Student: The target is the head-tail connector protein from Erwiniaceae.

Target sequence: MILKIAAIKQQLRLEEDDTNEDSLLEAIGMAAESRTATLLNRPIYASESERPDGDDVGMVATADLRLAMLMLVSHFYEHRSSVSDFEQTATPMAYEWIVRPYRFIPL

Starting minibinder sequence: SRYEYRRRLQALQNAMLIYYRIWLRSGDIEALEKVMDVVRELLNMPGLSEEMREILEEFLEELEEKKAEAEAEAAQ

Modelled complex:
């Protein structure tokens, strides 16, 4: 996972030692990472050492991309029990502005 | 208070996103500098997790590189 649980808790303004929702937060973090990789049409790695040799299409997560994924985590957490999870527009709009330039567009 | 901390954190995060979006859309170096100021303010907040601190510190480095690149291009 690229997003560490302590960063997710900070983003959600949860106490670091509050472990009541750890499984949910990990699932939401994985969902945000998967959604971002799908949108970018490329693998995303936590570090250069994790990027396989020959993966010219994949990228190491930049800090702005990590912040964007954390915004998506906030959106998923806010609407974790609702069908209308994407009715909030401000954060998802900022997310798309940041991630869109990293999209891989094959010829 | 806890409420004041949360409200300030939210306001700084919102300001960071607003100025960063302006920078991405327009290349306005002044907007980039404002993002950097907001990130520095976030880094000064008490109770920042180590993981969030690392992300924000790396973001500041990325912003400094973008600023240097933009200034170099303007000089050409």
């Amino acid at each position: 996972m690229i997003l560490k649980i302590a960063a997710i808790k900070q983003q959600l303004r949860l106490e670091e030692d509050d472990t009541n929702e750890d499984s949910l937060l990990e699932a939401i973090g994985m969902a945000a990472e998967s959604r971002t990789a799908t949108l970018l049409n490329r693998p995303i790695y936590a570090s250069e050492s994790e990027r396989p040799d020959g993966d010219d299409v994949g990228m190491v997560a930049t800090a702005d991309l990590r912040l964007a994924m954390l915004m998506l985590v906030s959106h998923f957490y806010e609407h974790r029990s609702s069908v209308s999870d994407f009715e909030q527009t401000a954060t998802p709009m900022a997310y798309e502005w940041i991630v869109r330039p990293y999209r891989f567009i094959p010829l | 208070s806890r409420y004041e901390y949360r409200r300030r954190l939210q306001a700084l995060q919102n300001a960071m996103l607003i100025y960063y979006r302006i920078w991405l859309r327009s290349g306005d170096i002044e907007a980039l500098e404002k993002v950097m100021d907001v990130v520095r303010e976030l880094l000064n907040m008490p109770g920042l997790s180590e993981e969030m601190r690392e992300i924000l510190e790396e973001f500041l480095e990325e912003l400094e590189e973008k600023k240097a690149e933009a200034e170099a291009e303007a000089a050409q």

All structures and binding effects here come from computation, not measurement.

In the binder's first helix, Arg6 rests against target Arg13. Is the Arg6Gln variant predicted to hold on to the target more tightly?

Tutor: Seemingly yes. Gln6 still lies against target Arg13, so the benefit may come from removing a positive charge beside another while keeping a long, polar side chain. This variant becomes the parent sequence.

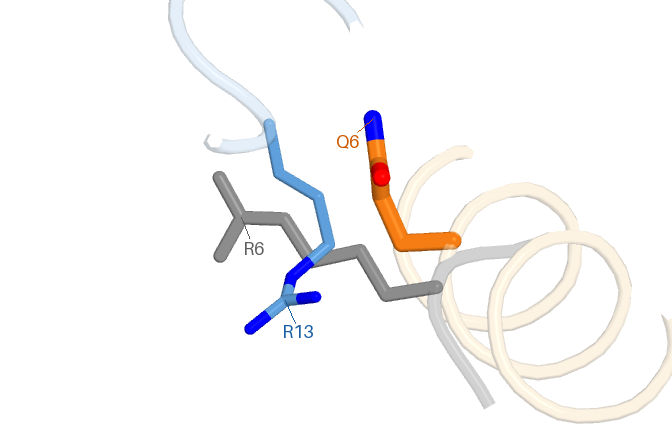
Arg6Gln beside target Arg13, with the old side chain in gray, the new one in orange and target residues in blue. Dashes in these pictures mark polar contacts in a single prediction; the discussion ignores those that don't recur across predictions.

Student: Leu56, in the binder's third helix, touches target Leu67. Does Leu56Tyr render the binder less effective?

Tutor: No, it is predicted to be about equally effective. Tyr56 meets the same leucine, while nearby contacts are both gained and lost. Either side chain apparently supplies enough nonpolar surface, and the parent sequence keeps Leu56.

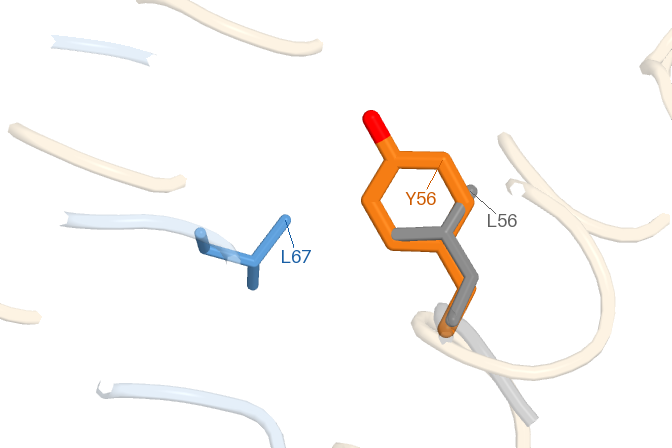
Leu56Tyr next to target Leu67.

Student: Binder Arg2 forms a salt bridge with target Glu15, Leu24 sits against target Trp97 and Ile98, and Glu58 touches target Ala63. Is binding impaired by Arg2Met + Leu24Glu + Glu58Gln?

Tutor: Yes, severely in the prediction, which finds no reliable placement for the binder. Putting a charge against a hydrophobic patch at position 24 is a plausible cause, but the three mutations cannot be separated. None is kept.

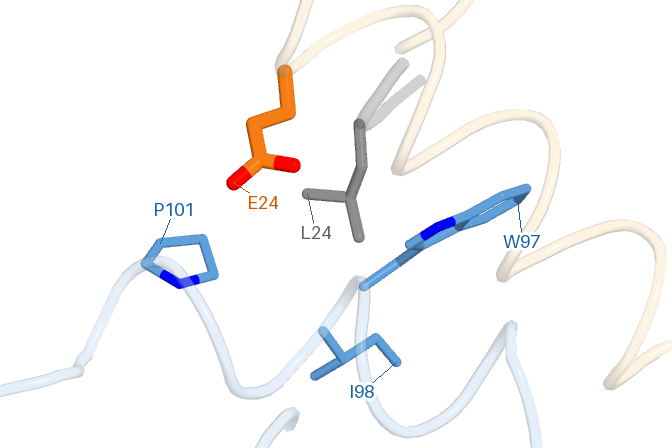
Leu24Glu with target Trp97, Ile98 and Pro101.

Student: Ile55, in the binder's third helix, nestles against target Arg66 and Leu67. Should the Ile55Lys variant be considered a downgrade from the parent sequence?

Tutor: Yes, a large predicted downgrade, with no trustworthy bound arrangement. Lysine would bring a positive charge near target Arg66 and replace the branched hydrocarbon that covers target Leu67. The site probably needs a nonpolar residue, and Ile55 stays.

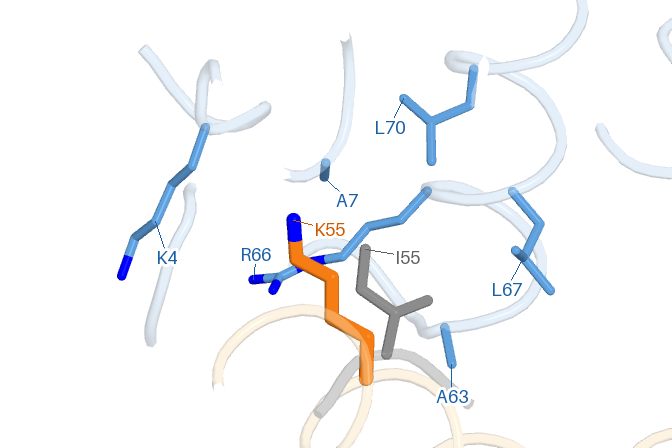
Ile55Lys laid onto the earlier design's pose, near target Ala63, Arg66, Leu67 and Leu70.

Student: Binder Arg21 lies on target Trp97, Leu24 on target Trp97 and Ile98, and Ile55 on target Arg66 and Leu67. Would Arg21Met + Leu24Arg + Ile55Asn disrupt binding?

Tutor: Yes, predicted binding is badly disrupted, and where the binder would sit is uncertain. Two hydrophobic contact residues turn charged or polar together, so either could be responsible, and Arg21Met cannot be judged separately. The parent sequence stands.

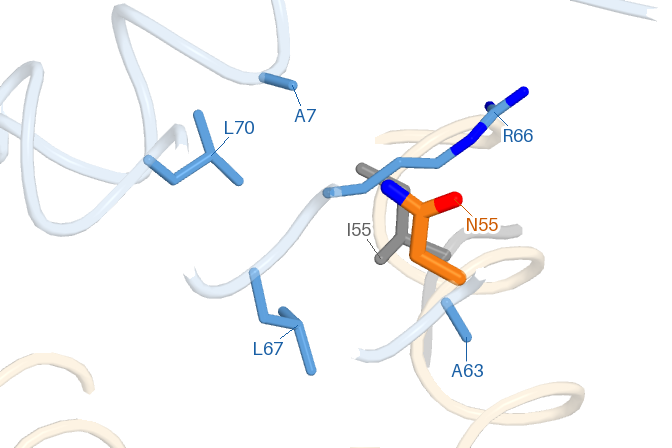
Ile55Asn among target Ala7, Ala63, Arg66, Leu67 and Leu70.

Student: Near the start of the binder, Arg2 pairs its charge with target Glu15. Does the Arg2Tyr variant hold on more tightly?

Tutor: Seemingly not; its predicted grip stays similar. Tyr2 only grazes target Arg13 and Glu15, and the salt bridge is gone. That pairing may be worth little, as is common where water competes for the charges. Arg2 is retained.

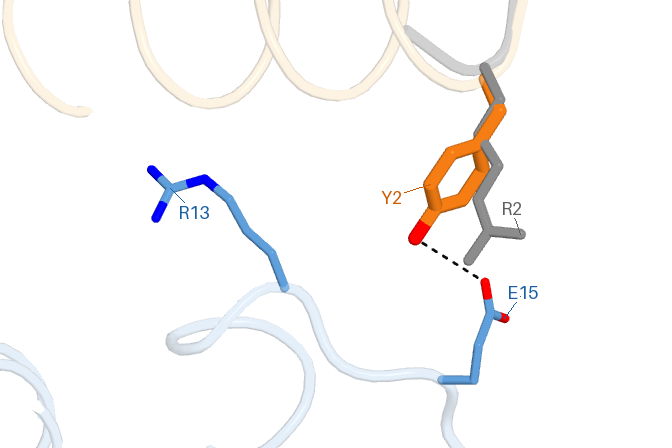
Arg2Tyr near target Arg13 and Glu15.

Student: Glu51, early in the binder's third helix, touches target Lys4, Ala6 and Ala7 and lies close to target Glu16. Does Glu51Ala make the binder less effective?

Tutor: No, more effective, according to the prediction. Ala51 keeps those three contacts without placing a negative charge near target Glu16. Binder Glu54 gains a salt bridge to target Lys4, and binder Gln10 and Ser49 gain hydrogen bonds to target Arg13 and Gln10, respectively, though binder Met52 loses touch with target Gln11. Relief of repulsion and a comfortable fit against two alanines could explain the gain. Ala51 joins the parent sequence.

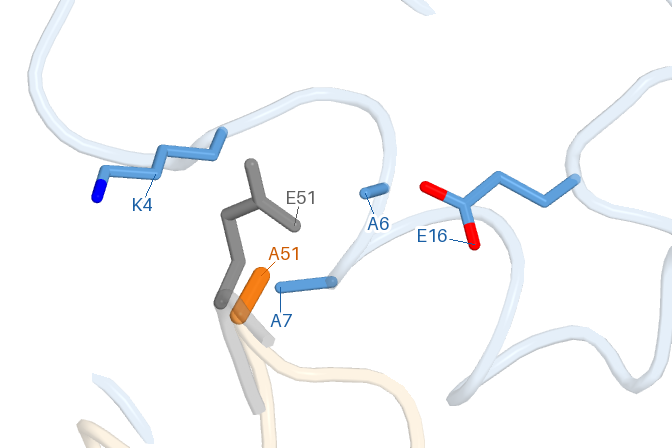
Glu51Ala with target Lys4, Ala6, Ala7 and Glu16.

Student: Arg21, in the binder's first helix, now rests on target Met93 and Trp97. Is binding impaired by Arg21Val?

Tutor: No, it is predicted to be preserved. Val21 still touches target Trp97 and trades target Met93 for Ala94. The tryptophan appears content with hydrocarbon contact, with or without a charge. The parent sequence keeps Arg21.

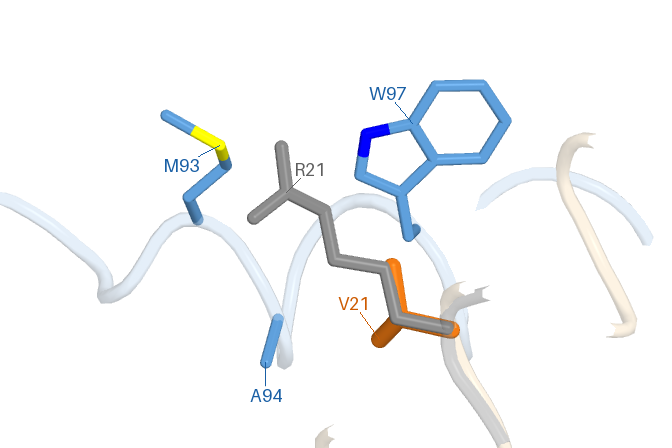
Arg21Val beside target Met93, Ala94 and Trp97.

Student: Val38 and Asn44, in the binder's second helix, have no lasting target contact. Ser49, in the following loop, touches target Gln10 and hydrogen-bonds to it through both backbone and side chain. Is Val38Leu + Asn44Ala + Ser49Tyr a downgrade?

Tutor: No, a predicted upgrade. Tyr49 keeps the backbone hydrogen bond, lies against target Lys9, Gln10 and Glu16, and hydrogen-bonds to the backbone of target Leu14 and Glu16. Binder Gln13 also gains a hydrogen bond to target Gln11, while binder Met16 leaves target Leu67.

Tyrosine's broad ring and hydroxyl tip seem well suited to reaching this target loop. Leu38 and Ala44 make no steady contact but could affect the binder's fold, so the credit belongs to the set. All three enter the parent sequence.

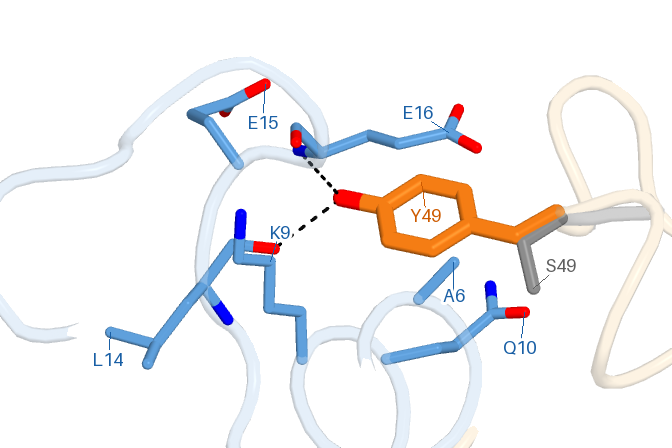
Ser49Tyr with target Lys9, Gln10, Leu14, Glu15 and Glu16.

Student: The binder's own Gln10, in its first helix, now just brushes target Arg13. Would Gln10Ala disrupt binding?

Tutor: No, modelled binding looks undisturbed. Ala10 makes similarly faint contact, which suggests the glutamine contributes little. The mutation is not adopted.

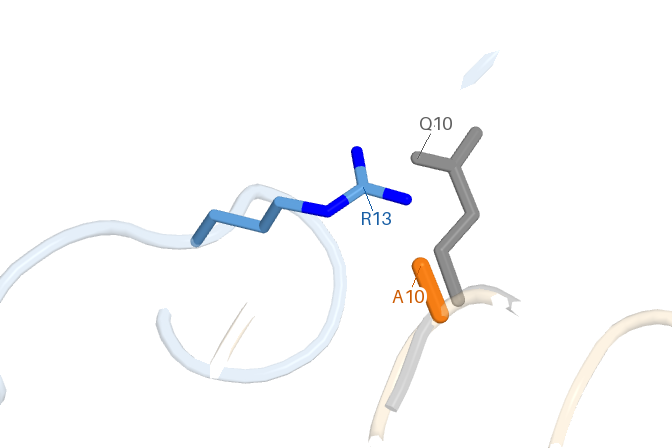
Binder Gln10Ala near target Arg13.

Student: Binder Arg2 has its salt bridge to target Glu15, Leu17 touches target Met71, and Ile55 meets target Arg66 and Leu67. Does Arg2Ile + Leu17Thr + Ile55Asp hold on more tightly?

Tutor: Seemingly not; its predicted grip loosens greatly. Ile2 makes no steady contact, and Thr17 still reaches target Met71. Asp55 forms a salt bridge with target Arg66 but gives up target Leu67, and binder Met52 loses target Leu70. A new charge pair probably cannot repay the lost hydrophobic packing. That fits the other substitutions at position 55, although the accompanying mutations may share the blame. All are dropped.

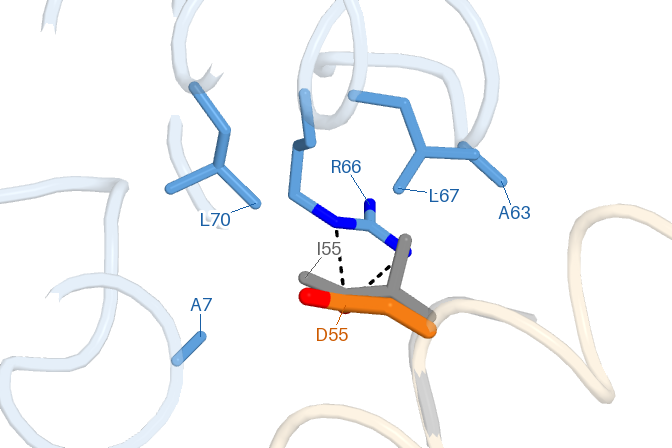
Ile55Asp among target Ala7, Ala63, Arg66, Leu67 and Leu70.

Student: Lys66, in the binder's third helix, has no consistent contact with the target. Does Lys66Met render the binder less effective?

Tutor: No, it is expected to be about as effective. Met66 only skims target Asp64, probably too lightly to matter, so Lys66 remains.

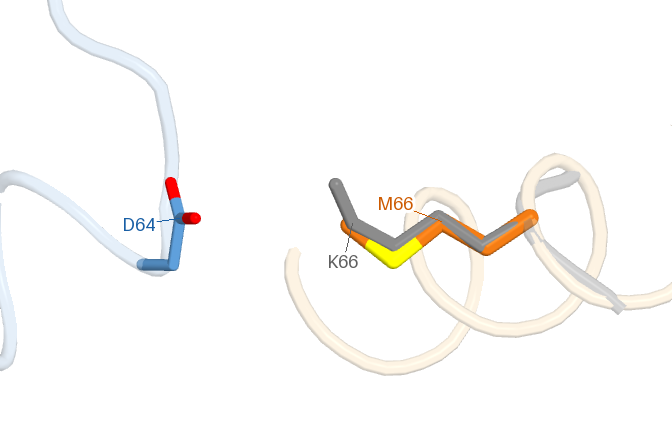
Lys66Met near target Asp64.

Student: Its neighbor in the binder, Glu65, also lacks a steady target contact. Is binding impaired by Glu65Ala?

Tutor: No, the prediction has it preserved. Ala65 stays clear of the target too, and both residues suit a helix, so there is little reason for a difference. The parent sequence is unchanged.

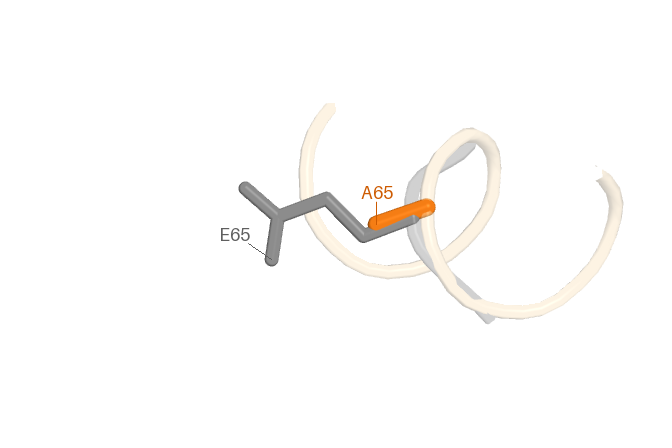
Glu65Ala, with no target residue close enough to be drawn.

Student: Phe59, in the binder's third helix, covers target Ala63, Asp64 and Leu67. Should we consider Phe59Ile a downgrade?

Tutor: Yes, a steep predicted downgrade. Ile59 touches the same three residues, but the surroundings shift. Binder Tyr20, Leu24 and Ile55 lose their packing against target Asp64, Ile98 and Arg66, respectively. New contacts from binder Tyr5, Met16 and Leu17 apparently do not compensate. The large, flat ring may seat the helices in a way a smaller aliphatic side chain cannot. Phe59 stays.

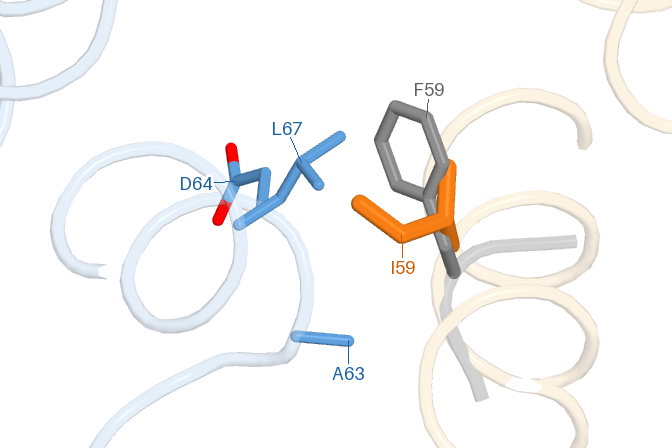
Phe59Ile against target Ala63, Asp64 and Leu67.

Student: In the current parent sequence, which carries Tyr49, Arg21 touches just target Trp97. Would Arg21Val disrupt binding in this setting?

Tutor: No, predicted binding again looks undisturbed. Val21 lies against target Ala94 and Trp97, so the tryptophan is still covered, which is probably enough. Arg21 is kept.

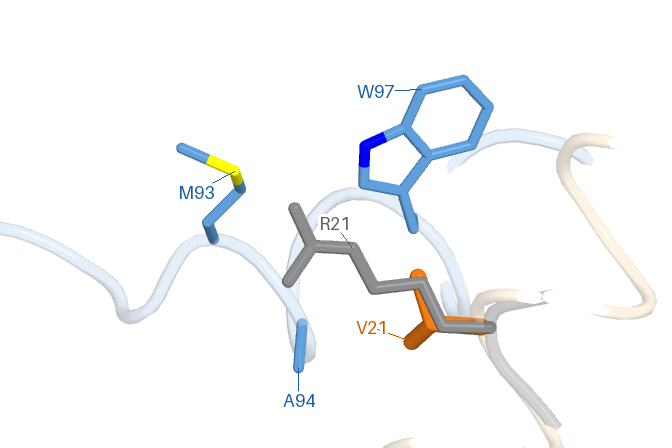
Arg21Val with target Met93, Ala94 and Trp97.

Student: The binder's loop residue Leu48 lies on target Gln10, Ala51 on target Lys4, Ala6 and Ala7, and Phe59 on target Ala63, Asp64 and Leu67. Does Leu48Ile + Ala51Val + Phe59Met tighten the hold?

Tutor: Seemingly not; the computed grip is far looser. Val51 and Met59 keep their partners, but Ile48 scarcely reaches target Gln10. Binder Leu9 loses that glutamine, binder Met52 loses target Leu70, and binder Glu54 loses its salt bridge to target Lys4. Removing the ring at position 59 is a reasonable suspect, given Phe59Ile, but the two newly introduced beta-branched residues could also disturb the fit. None is carried forward.

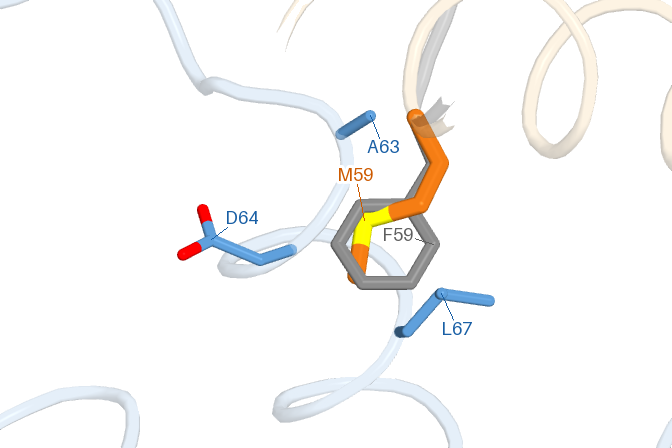
Phe59Met against target Ala63, Asp64 and Leu67.

Student: Binder Gln10 grazes target Arg13, Arg21 rests on target Trp97, and Leu56 on target Leu67. Does Gln10Ala + Arg21Val + Leu56Tyr make the binder less effective?

Tutor: No, about equally effective in the prediction. Ala10 has no steady contact, Val21 touches target Ala94 and Trp97, and Tyr56 keeps target Leu67. Binder Leu24 and Met52 pick up target Trp97 and Ala7, respectively, with no evident benefit. Mutations that look neutral separately also look neutral together, and the parent sequence stands.

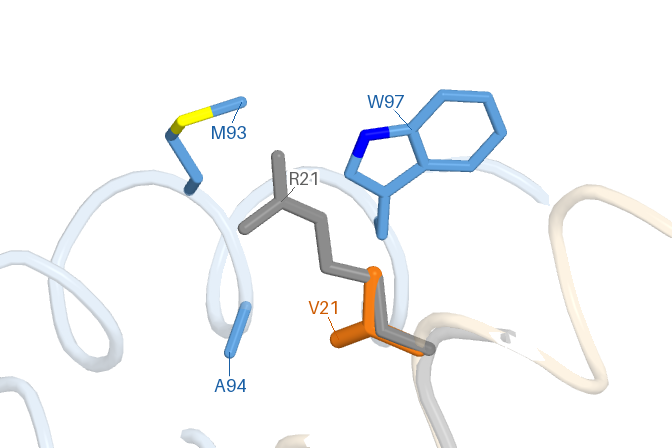
Arg21Val near target Met93, Ala94 and Trp97.

Student: With binder Arg21 still on target Trp97, is binding impaired by Arg21Lys?

Tutor: No, it is expected to be preserved. Lys21 lies on the same tryptophan. Since valine serves too, the carbon portion of the side chain probably matters more than arginine's particular tip. Arg21 remains.

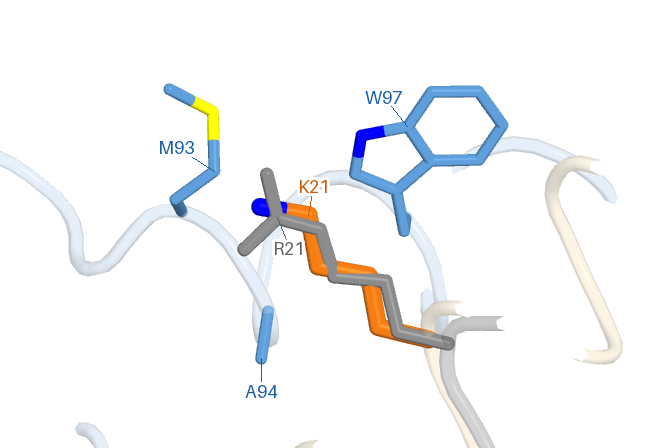
Arg21Lys beside target Met93, Ala94 and Trp97.

Student: In the binder's first helix, Gln10 brushes target Arg13, Ala11 has no regular target contact, and Arg21 touches target Trp97. Would Gln10Ala + Ala11Arg + Arg21Val be a downgrade?

Tutor: No, essentially a lateral move in predicted binding. Ala10 barely reaches target Arg13, Arg11 finds no steady partner, and Val21 again meets target Ala94 and Trp97. These seem to be tolerant positions, and the parent sequence is retained.

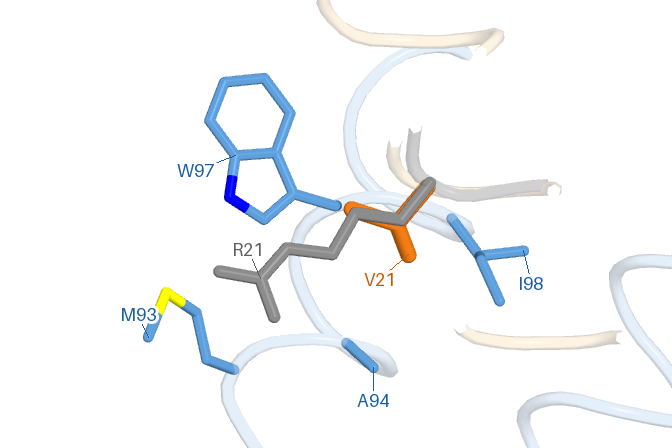
Arg21Val with target Met93, Ala94, Trp97 and Ile98.

Student: Which design is best overall?

Tutor: The one carrying Arg6Gln + Val38Leu + Asn44Ala + Ser49Tyr + Glu51Ala. It is predicted to bind far better than the starting design, with a confidently modelled interface.

Final sequence: SRYEYQRRLQALQNAMLIYYRIWLRSGDIEALEKVMDLVRELLAMPGLYEAMREILEEFLEELEEKKAEAEAEAAQ

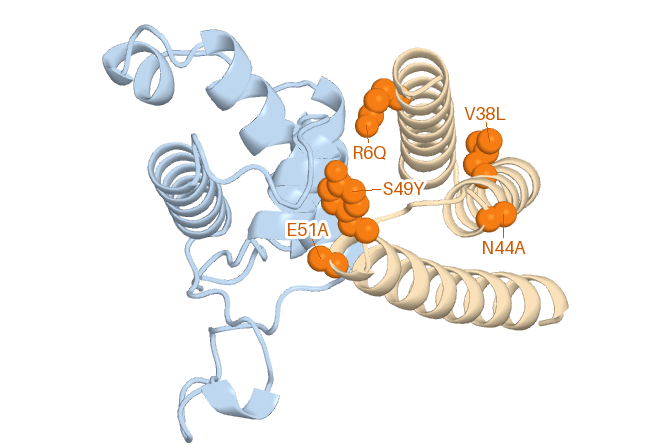
The whole final complex, with the target in pale blue, the binder in pale orange and the side chains that differ from the start as orange spheres.

Student: What does this target want from a binder?

Tutor: The predictions favor hydrophobic coverage of the target helix bearing Ala63, Leu67 and Leu70. The clearest requirements are a nonpolar residue like isoleucine at binder position 55 and a large ring like phenylalanine at 59. Binder Met52 and Leu56 lie alongside, and position 56 also accepts tyrosine.

From the first helix, binder Leu17, Tyr20 and Leu24 cover target Met71 and Ile98, with Tyr20 also hydrogen-bonding to target Asp64, though none is changed on its own. Binder position 21 can meet target Trp97 with arginine, lysine or valine.

Around the target's first helix and the loop after it, the predictions favor neutral glutamine at binder position 6, small, uncharged alanine at 51 and, as part of a set with Leu38 and Ala44, tyrosine at 49 reaching the target backbone. The single mutations at binder positions 2, 10, 65 and 66 make little predicted difference.

The predictions argue against like charges facing target Arg13 or Glu16, against losing the ring at binder position 59, and against charged or polar residues at 55 and possibly 24, even where a salt bridge is on offer.